Biochemist: The target is a pyrroline-5-carboxylate reductase catalytic N-terminal domain-containing protein from Bacteroidota, with this sequence: MKIGILGSGNMGGKIGKLWGLAGHEVMFSSRNPQKLTTLTEGLKSGHVGTVTETIEFAEIILLAINYWTIKEVTEQLGASAKTIIDLTNPYKWSEKSGLERVIAEDISGAETLQNELKTSIIIKAFSSHQANALEKHHSNPKLSVLYTCNSENGKQVAETLIEDAGFVPVYYGGLDKSKDIELFGKFSNKLMTLEEAKIEITK

The starting nanobody, numbered sequentially along its chain, is: EVQLVESGGGLVQPGRSLTLSCAASGFLLSNYVNGWYRQAPGKQRELVAAIVLDDTFYADSVKGRFTISRDNAKNSIYLQMNSLRPEDTALYYCAAIDLRAKIEYWGQGTQVTVSS

Predicted structure:
Amino acid sequence: MKIGILGSGNMGGKIGKLWGLAGHEVMFSSRNPQKLTTLTEGLKSGHVGTVTETIEFAEIILLAINYWTIKEVTEQLGASAKTIIDLTNPYKWSEKSGLERVIAEDISGAETLQNELKTSIIIKAFSSHQANALEKHHSNPKLSVLYTCNSENGKQVAETLIEDAGFVPVYYGGLDKSKDIELFGKFSNKLMTLEEAKIEITK
Amino acid sequence: EVQLVESGGGLVQPGRSLTLSCAASGFLLSNYVNGWYRQAPGKQRELVAAIVLDDTFYADSVKGRFTISRDNAKNSIYLQMNSLRPEDTALYYCAAIDLRAKIEYWGQGTQVTVSS
């Protein structure tokens, strides 16, 4: 698959690298692309580019930017039809009040993004894990990653890409369940085996 | 029982360094926003540094001088304080905050005094 990484910090860079090592074509973007050249080392089809170049390249977008920049990116996406793996969390930092939620409590970040990008398929996954959790991609037994999606095509993409990152994909439901796997949700920062996940998601 | 225990405070000269530690028991720090706060005499408590997942945040007054880190294996957070100034004198608290559940855990604080 042609995968574009928007936001090449710890999570975006590491996931994109795992997908590149699995044989996907990956383009990494940031506002400072010269810091990205090490991410492409060892990749058969690794690239760096601007946000615009990455959007044009990609069939699949990993959205791993800070939430306060999300509007700029959704405007560049426009009406283009992409499959988007949303790693964002709807919070901003304020020196006065600390971390603040910037959307209503009764809606997820993933649902908000889907409302902004009506022609795209939104997958919620990886948004509440630390980057060092990706070091466990060779775990035995393998650890699971929960995901939400409203589309069968999106589910197929999520199943492939979570597995290619070295994890067991676990479908948790539609985007209306995404708050549970976003930051501070029920499963935030939890790494579980498949067996543990099957038990915990039925509670 | 849930506890946060700070250590590493003391009296130091301006320009020197200290490392504060905070160990948690009864819960996992990594499931919370972890932060260092400070309160100088006669002032309100202020946020110094925070970490959530992999993201770190700093008050403008300490950027470039202080570094927050977390060791998940030791269930601990740290504050490396370099180039200390007299205005850094305060009681320093660690905190763990769950914004969804509105739960806050606080330590008792450790005193840092920066004086000639």

Structural biologist: All the structures and binding changes here come from computational prediction, and none from laboratory measurement.

Biochemist: Does V33E+D54L+I97S+L99N raise, lower or preserve binding?

Structural biologist: It lowers predicted binding sharply. In the starting nanobody, Val33, Leu99 and, marginally, Ile97 touch the target's Phe184, while Asp54 hydrogen-bonds to the backbone of target Ala131. The candidate has no reliable bound structure. Making three nonpolar side chains polar and removing a hydrogen-bonding one could each hurt, but the blame cannot be divided. The starting design remains the current lead.

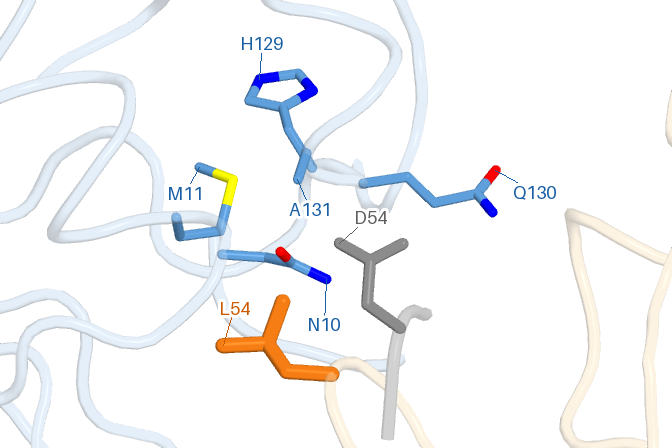
D54L is overlaid on the earlier design's pose, with the old side chain gray, the new one orange, and target residues including Gln130 and Ala131 blue. Dashes in these pictures mark polar contacts in a single prediction; the text counts only contacts that most of the models share.

Biochemist: What is your verdict on L99V: a help, a hindrance or neither?

Structural biologist: A help, by prediction, and it becomes the current lead. In CDR3, Leu99 rests against the target's Tyr91, Leu99 and Phe184, whereas the shorter valine keeps only Phe184. Binder Arg100 gains a salt bridge to target Glu105, although it also approaches the target's positive Arg101. That bridge may outweigh the lost packing.

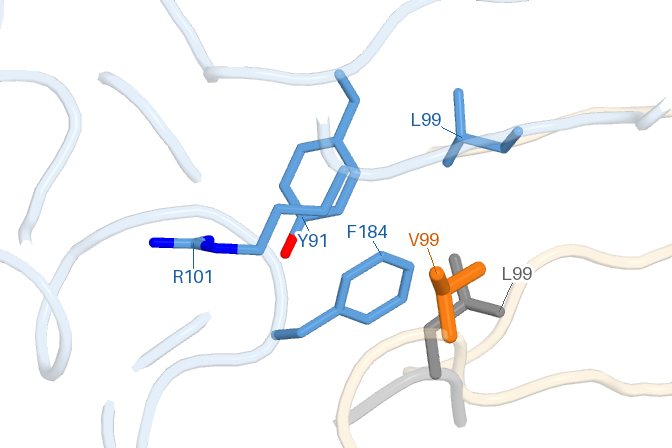
L99V is shown with target Tyr91, Leu99, Arg101 and Phe184.

Biochemist: Choose one label for A101R: beneficial, detrimental or neutral.

Structural biologist: Neutral in the prediction, so it is not kept. Neither alanine nor arginine makes a consistent target contact from this CDR3 position. Binder Asp54 regains packing against target Ala131, with no evident benefit.

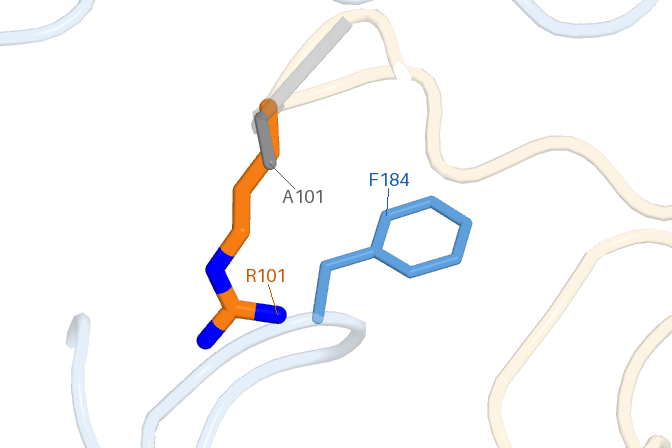
A101R is shown with target Phe184.

Biochemist: Would you expect N31D+F57H+V99L+A101R to loosen the binder's hold?

Structural biologist: No, the modelled hold tightens, and this candidate becomes the current lead. The restored Leu99 again reaches the target's Tyr91 and Leu99. Asp31 in CDR1 now grazes the oppositely charged target Lys190, and binder Arg101 still has no stable partner. His57 in CDR2 lies against target Trp93 as phenylalanine does. That tryptophan loses binder Leu47, but gains packing from Val33 and Val52 and a hydrogen bond from Asp55. Enclosing it better may matter, though no single substitution can take the credit.

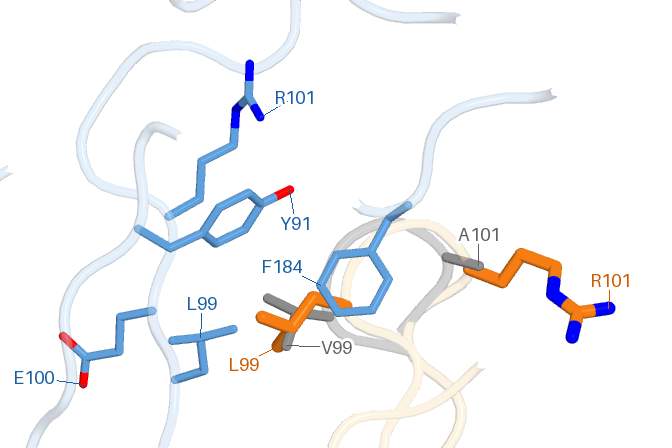
V99L+A101R is shown with target residues including Tyr91, Leu99 and Phe184.

Biochemist: Does binding rise, fall or hold with L53Q+T56N+I97M+D98S?

Structural biologist: It is predicted to fall steeply. In the current lead, Leu53 of CDR2 nestles among the target's Ser128, Gln130, Leu183 and Asn189, while the other three residues only brush target Trp93 or Phe184. That makes the polar glutamine a suspect, but with four substitutions and no trustworthy pose, the cause stays open.

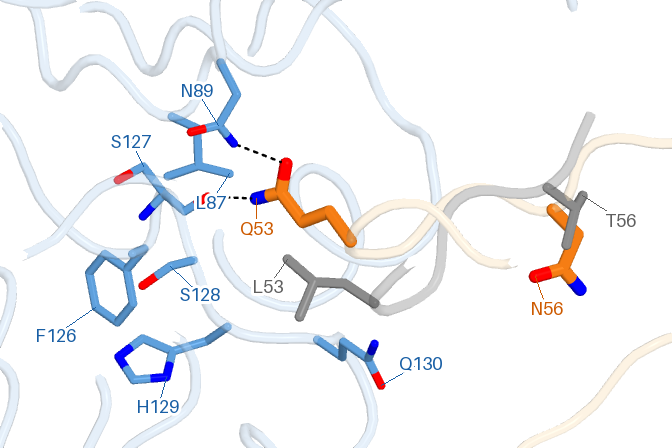
L53Q+T56N is shown with target residues including Ser128, His129 and Gln130.

Biochemist: Is L53I a help, a hindrance or neither?

Structural biologist: A large hindrance to computed binding. Isoleucine keeps the target's Ser128, Gln130 and Leu183 but loses Asn189. Binder Asp55 also lets go of target Trp93, and binder Arg70 loses its hydrogen bond to Gln130. Both side chains are hydrophobic and equal in size, so I infer that shape matters: branching next to the backbone may shift how the loop sits.

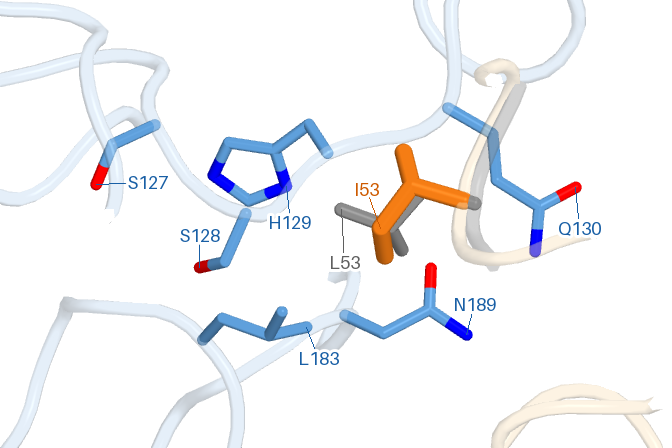
L53I is shown with target residues including Ser128, Gln130, Leu183 and Asn189.

Biochemist: Would you label D31W+D54Y+D55M+R100D beneficial, detrimental or neutral?

Structural biologist: Strongly detrimental, as modelled. The current lead's Asp54, Asp55 and Arg100 hydrogen-bond to the target's Ala131 backbone, Trp93 and Phe184 backbone, respectively. This candidate replaces all three and puts a large ring at the lightly engaged position 31. No dependable complex emerges, so lost bonds and crowding are only possible explanations.

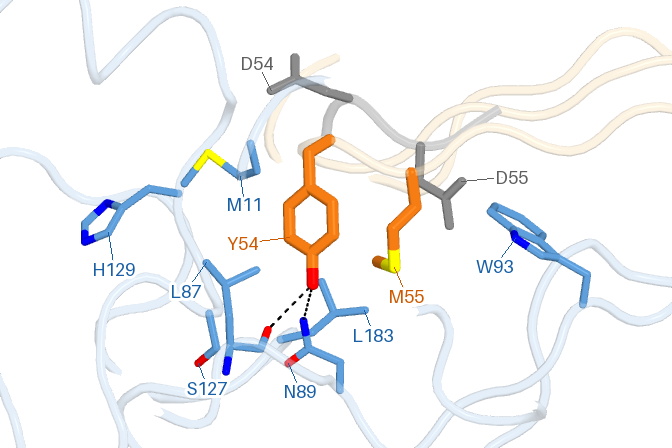
D54Y+D55M is shown with target residues including Trp93, His129 and Leu183.

Biochemist: Would V52W loosen the hold on the target?

Structural biologist: Yes, it is expected to loosen. Val52 in CDR2 sits against the target's Trp93 and Leu183. Tryptophan keeps both and adds target Leu99, but binder Val33 and Asp55 lose their contacts with Trp93. The big ring seems to win its extra contact at its neighbours' expense.

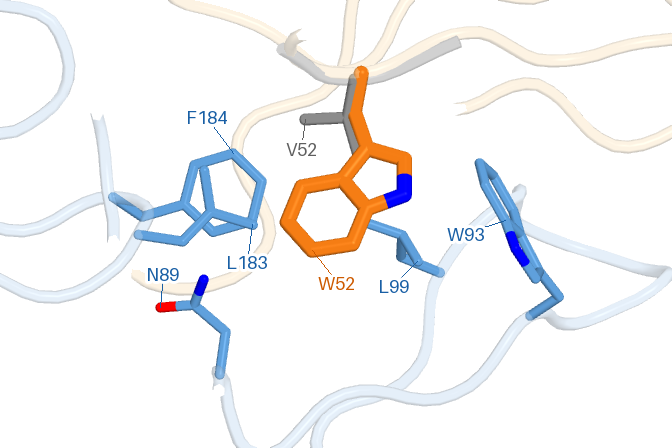
V52W is shown with target residues including Trp93, Leu99 and Leu183.

Biochemist: Is binding raised, lowered or preserved by S30F+D54Y+D55N+R100Y?

Structural biologist: Greatly lowered, the prediction says. Ser30 in CDR1 has a backbone hydrogen bond to target Asn189, and the binder's hydrogen-bonding Asp54, Asp55 and Arg100 are again replaced. Three new aromatic rings may fit these polar contacts poorly, but the candidate's placement is too uncertain to tell.

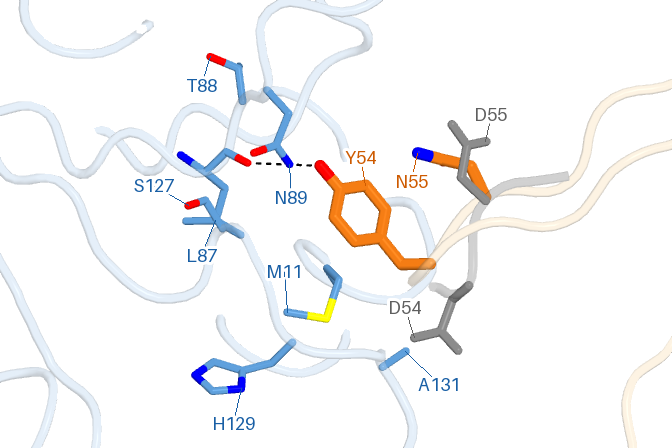
D54Y+D55N is shown with target residues including Ser127, His129 and Ala131.

Biochemist: Does H57Y help, hinder or do neither?

Structural biologist: It hinders predicted binding. Tyrosine still lies against target Trp93, binder Leu47 returns to that ring, and binder Ala59 and Asp60 engage target Glu95. However, the binder's Val33 and Val52 both come away from Trp93, and Val33 also leaves target Leu99. Those nonpolar contacts appear to be worth more than the ones gained.

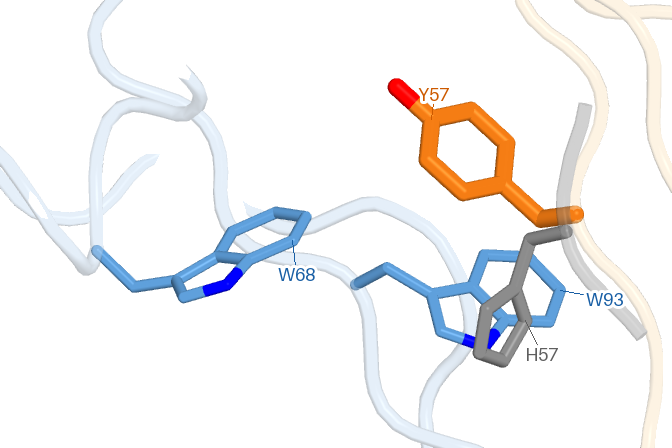
H57Y is shown with target Trp68 and Trp93.

Biochemist: Which label fits I51Y: beneficial, detrimental or neutral?

Structural biologist: Detrimental, by a wide computed margin. Either residue at this CDR2 position only skims target Trp93. Binder Val33 loses Trp93 and binder Leu53 gains target His129, but these small shifts do not explain so large a drop.

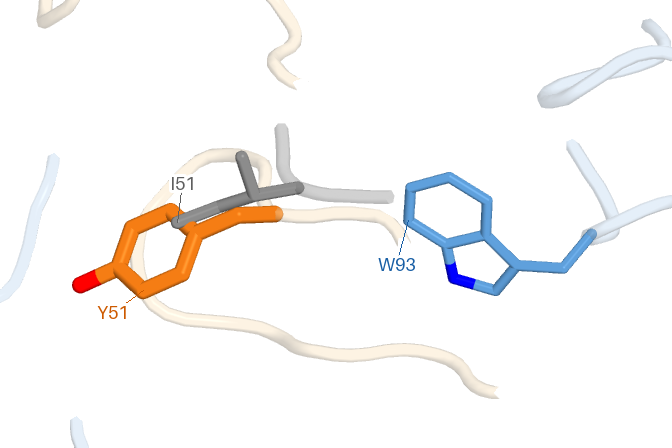
I51Y is shown with target Trp93.

Biochemist: Do you expect D31Y to weaken the binder's grip?

Structural biologist: Yes, the predicted grip is much weaker. Asp31 lightly touches the target's Phe184, Asn189 and Lys190, whereas tyrosine settles against Asn189 and offers the lysine no negative charge. Although binder Leu47 gains target Trp93, binder Val33 loses the target's Trp93 and Leu99, and binder Val52 loses target Leu183. The added bulk may disturb packing well beyond its own site.

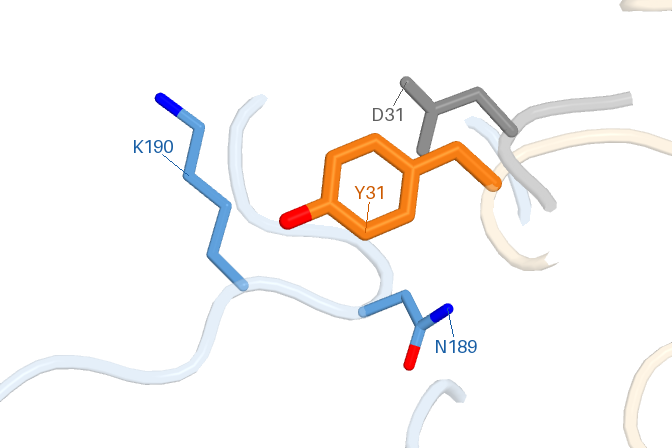
D31Y is shown with target Asn189 and Lys190.

Biochemist: Does D54E raise binding, lower it or leave it alone?

Structural biologist: It lowers modelled binding. Glutamate retains aspartate's packing against the target's Gln130 and Ala131 and its bond to the Ala131 backbone, and even adds hydrogen bonding to target Asn132. The contacts therefore do not account for the loss. Perhaps the longer, more flexible side chain is costlier to hold in place.

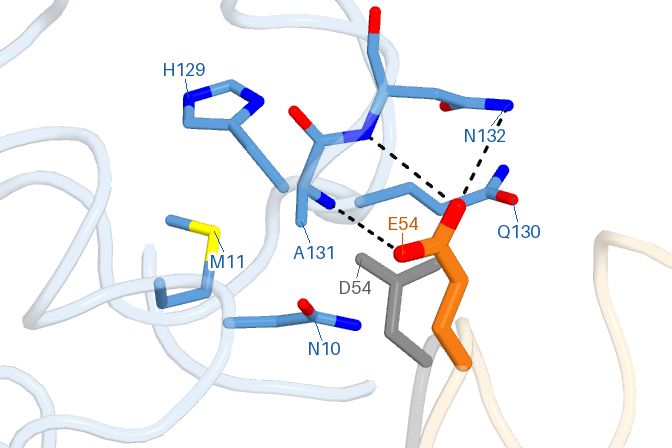
D54E is shown with target residues including Gln130, Ala131 and Asn132.

Biochemist: And your verdict on V33M: help, hindrance or neither?

Structural biologist: A predicted help, and it joins the current lead. Val33 in CDR1 touches the target's Trp93, Leu99 and Phe184; methionine keeps the first two and trades Phe184 for Gly98. Framework Tyr37 now hydrogen-bonds to the backbone of target Ser97, while binder Asp98 leans on Phe184 and binder Arg101 bonds to its backbone. A long, pliable, nonpolar side chain seems to suit this stretch of the target and let other contacts form.

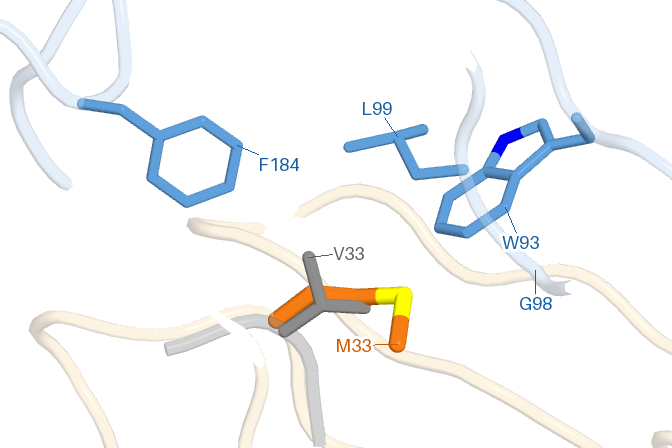
V33M is shown with target Trp93, Gly98, Leu99 and Phe184.

Biochemist: Is L99G beneficial, detrimental or neutral?

Structural biologist: Detrimental, according to the prediction. The binder's leucine covers the target's Tyr91, Leu99 and Phe184, while glycine scarcely reaches the two rings. The salt bridge from binder Lys102 to target Glu105 also disappears. Given valine's earlier gain, this position can apparently take a smaller nonpolar side chain, but suffers from having none.

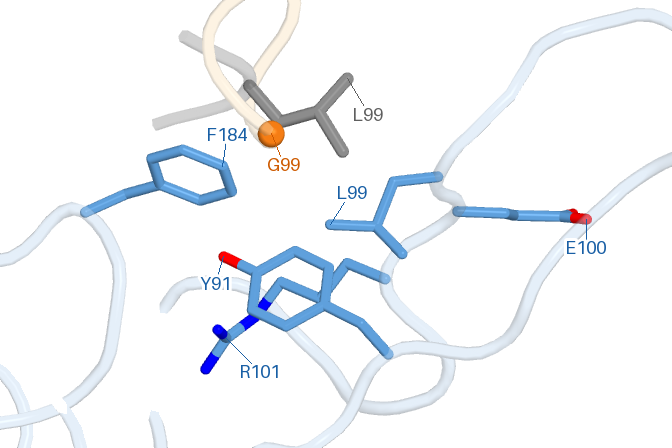
L99G is shown with target residues including Tyr91, Leu99 and Phe184.

Biochemist: Would you expect a looser hold from D31N+M33V+D98N+I103L?

Structural biologist: Yes, the computed hold is looser. In the current lead, Asp31 now has a hydrogen bond to target Asn189 and a salt bridge to target Lys190, and asparagine keeps neither. Val33 gives up the target's Trp93 and Gly98 for Phe184. In CDR3, Asn98 still meets Phe184, and position 103 has no lasting contact either way. Undoing the favorable V33M probably contributes, as may the lost charge, but their shares cannot be separated.

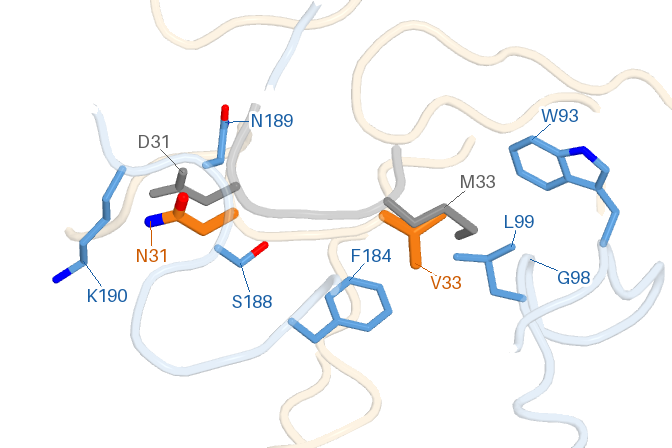
M33V+D31N is shown with target residues including Trp93, Gly98, Asn189 and Lys190.

Biochemist: Does A50M increase, reduce or preserve binding?

Structural biologist: It is predicted to reduce it. Ala50 in CDR2 sits against target Trp93. Methionine also reaches target Leu99, and binder Leu47 and His57 make new contacts with Trp93, but binder Met33 and Val52 lose theirs. As with V52W, a larger residue appears to compete with its neighbours for room around that ring.

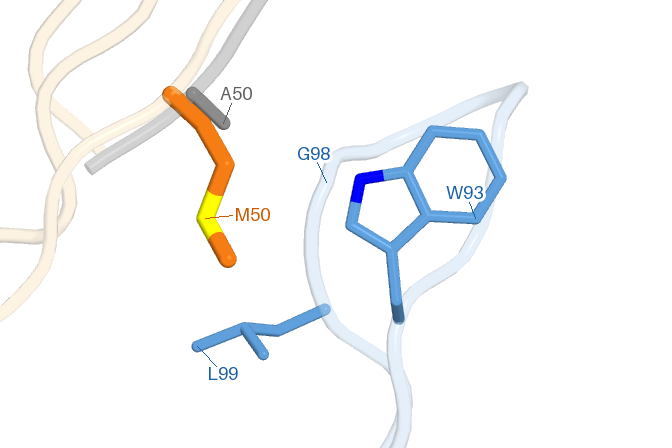
A50M is shown with target Trp93, Gly98 and Leu99.

Biochemist: Would you call M33N a help, a hindrance or neither?

Structural biologist: A severe hindrance in the prediction. Met33 lies against the target's Trp93, Gly98 and Leu99, and with asparagine the nanobody finds no convincing bound position. A short polar amide is probably a poor match for this largely nonpolar surface, which accepts both valine and methionine.

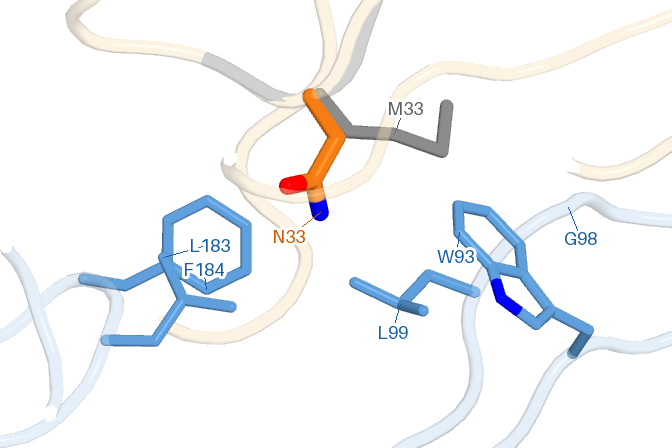
M33N is overlaid on the earlier design's pose, with target residues including Trp93, Gly98 and Leu99.

Biochemist: Which candidate is best overall?

Structural biologist: The current lead, which carries N31D+V33M+F57H+A101R and is predicted to bind far better than the starting design. Its sequence is: EVQLVESGGGLVQPGRSLTLSCAASGFLLSDYMNGWYRQAPGKQRELVAAIVLDDTHYADSVKGRFTISRDNAKNSIYLQMNSLRPEDTALYYCAAIDLRRKIEYWGQGTQVTVSS

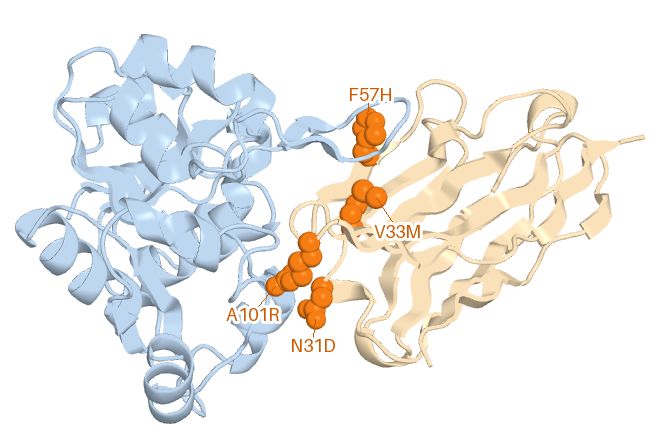
The whole final complex is shown with the target pale blue, the binder pale orange, and the side chains that differ from the start as orange spheres.

Biochemist: So what does this target want from a binder?

Structural biologist: The predictions favor closely fitted nonpolar packing around the target's Trp93, Leu99, Leu183 and Phe184. On the binder, that means methionine at 33 ahead of valine, compact Ala50 and Val52, histidine over tyrosine at 57, and leucine at 53, where even isoleucine fares badly. Position 99 does best with an aliphatic side chain, either valine or leucine.

Around that core, they favor specific polar contacts. Binder Ser30 and Asp31 bond to target Asn189, with Asp31 also pairing with target Lys190. Binder Asp54 holds the backbone of target Ala131, and framework Arg70 and Asn72 bond to target Gln130. In CDR3, Arg101 reaches the backbone of the target's Phe184 and Gly185, though it is neutral when introduced alone, and Lys102 pairs with target Glu105.

They disfavor a polar residue at binder position 33, glycine at 99, a longer acid at 54, and added bulk at 31, 50, 51 or 52. A substitution that gains contacts of its own can still lower predicted binding, often while its neighbours lose theirs with the target's Trp93.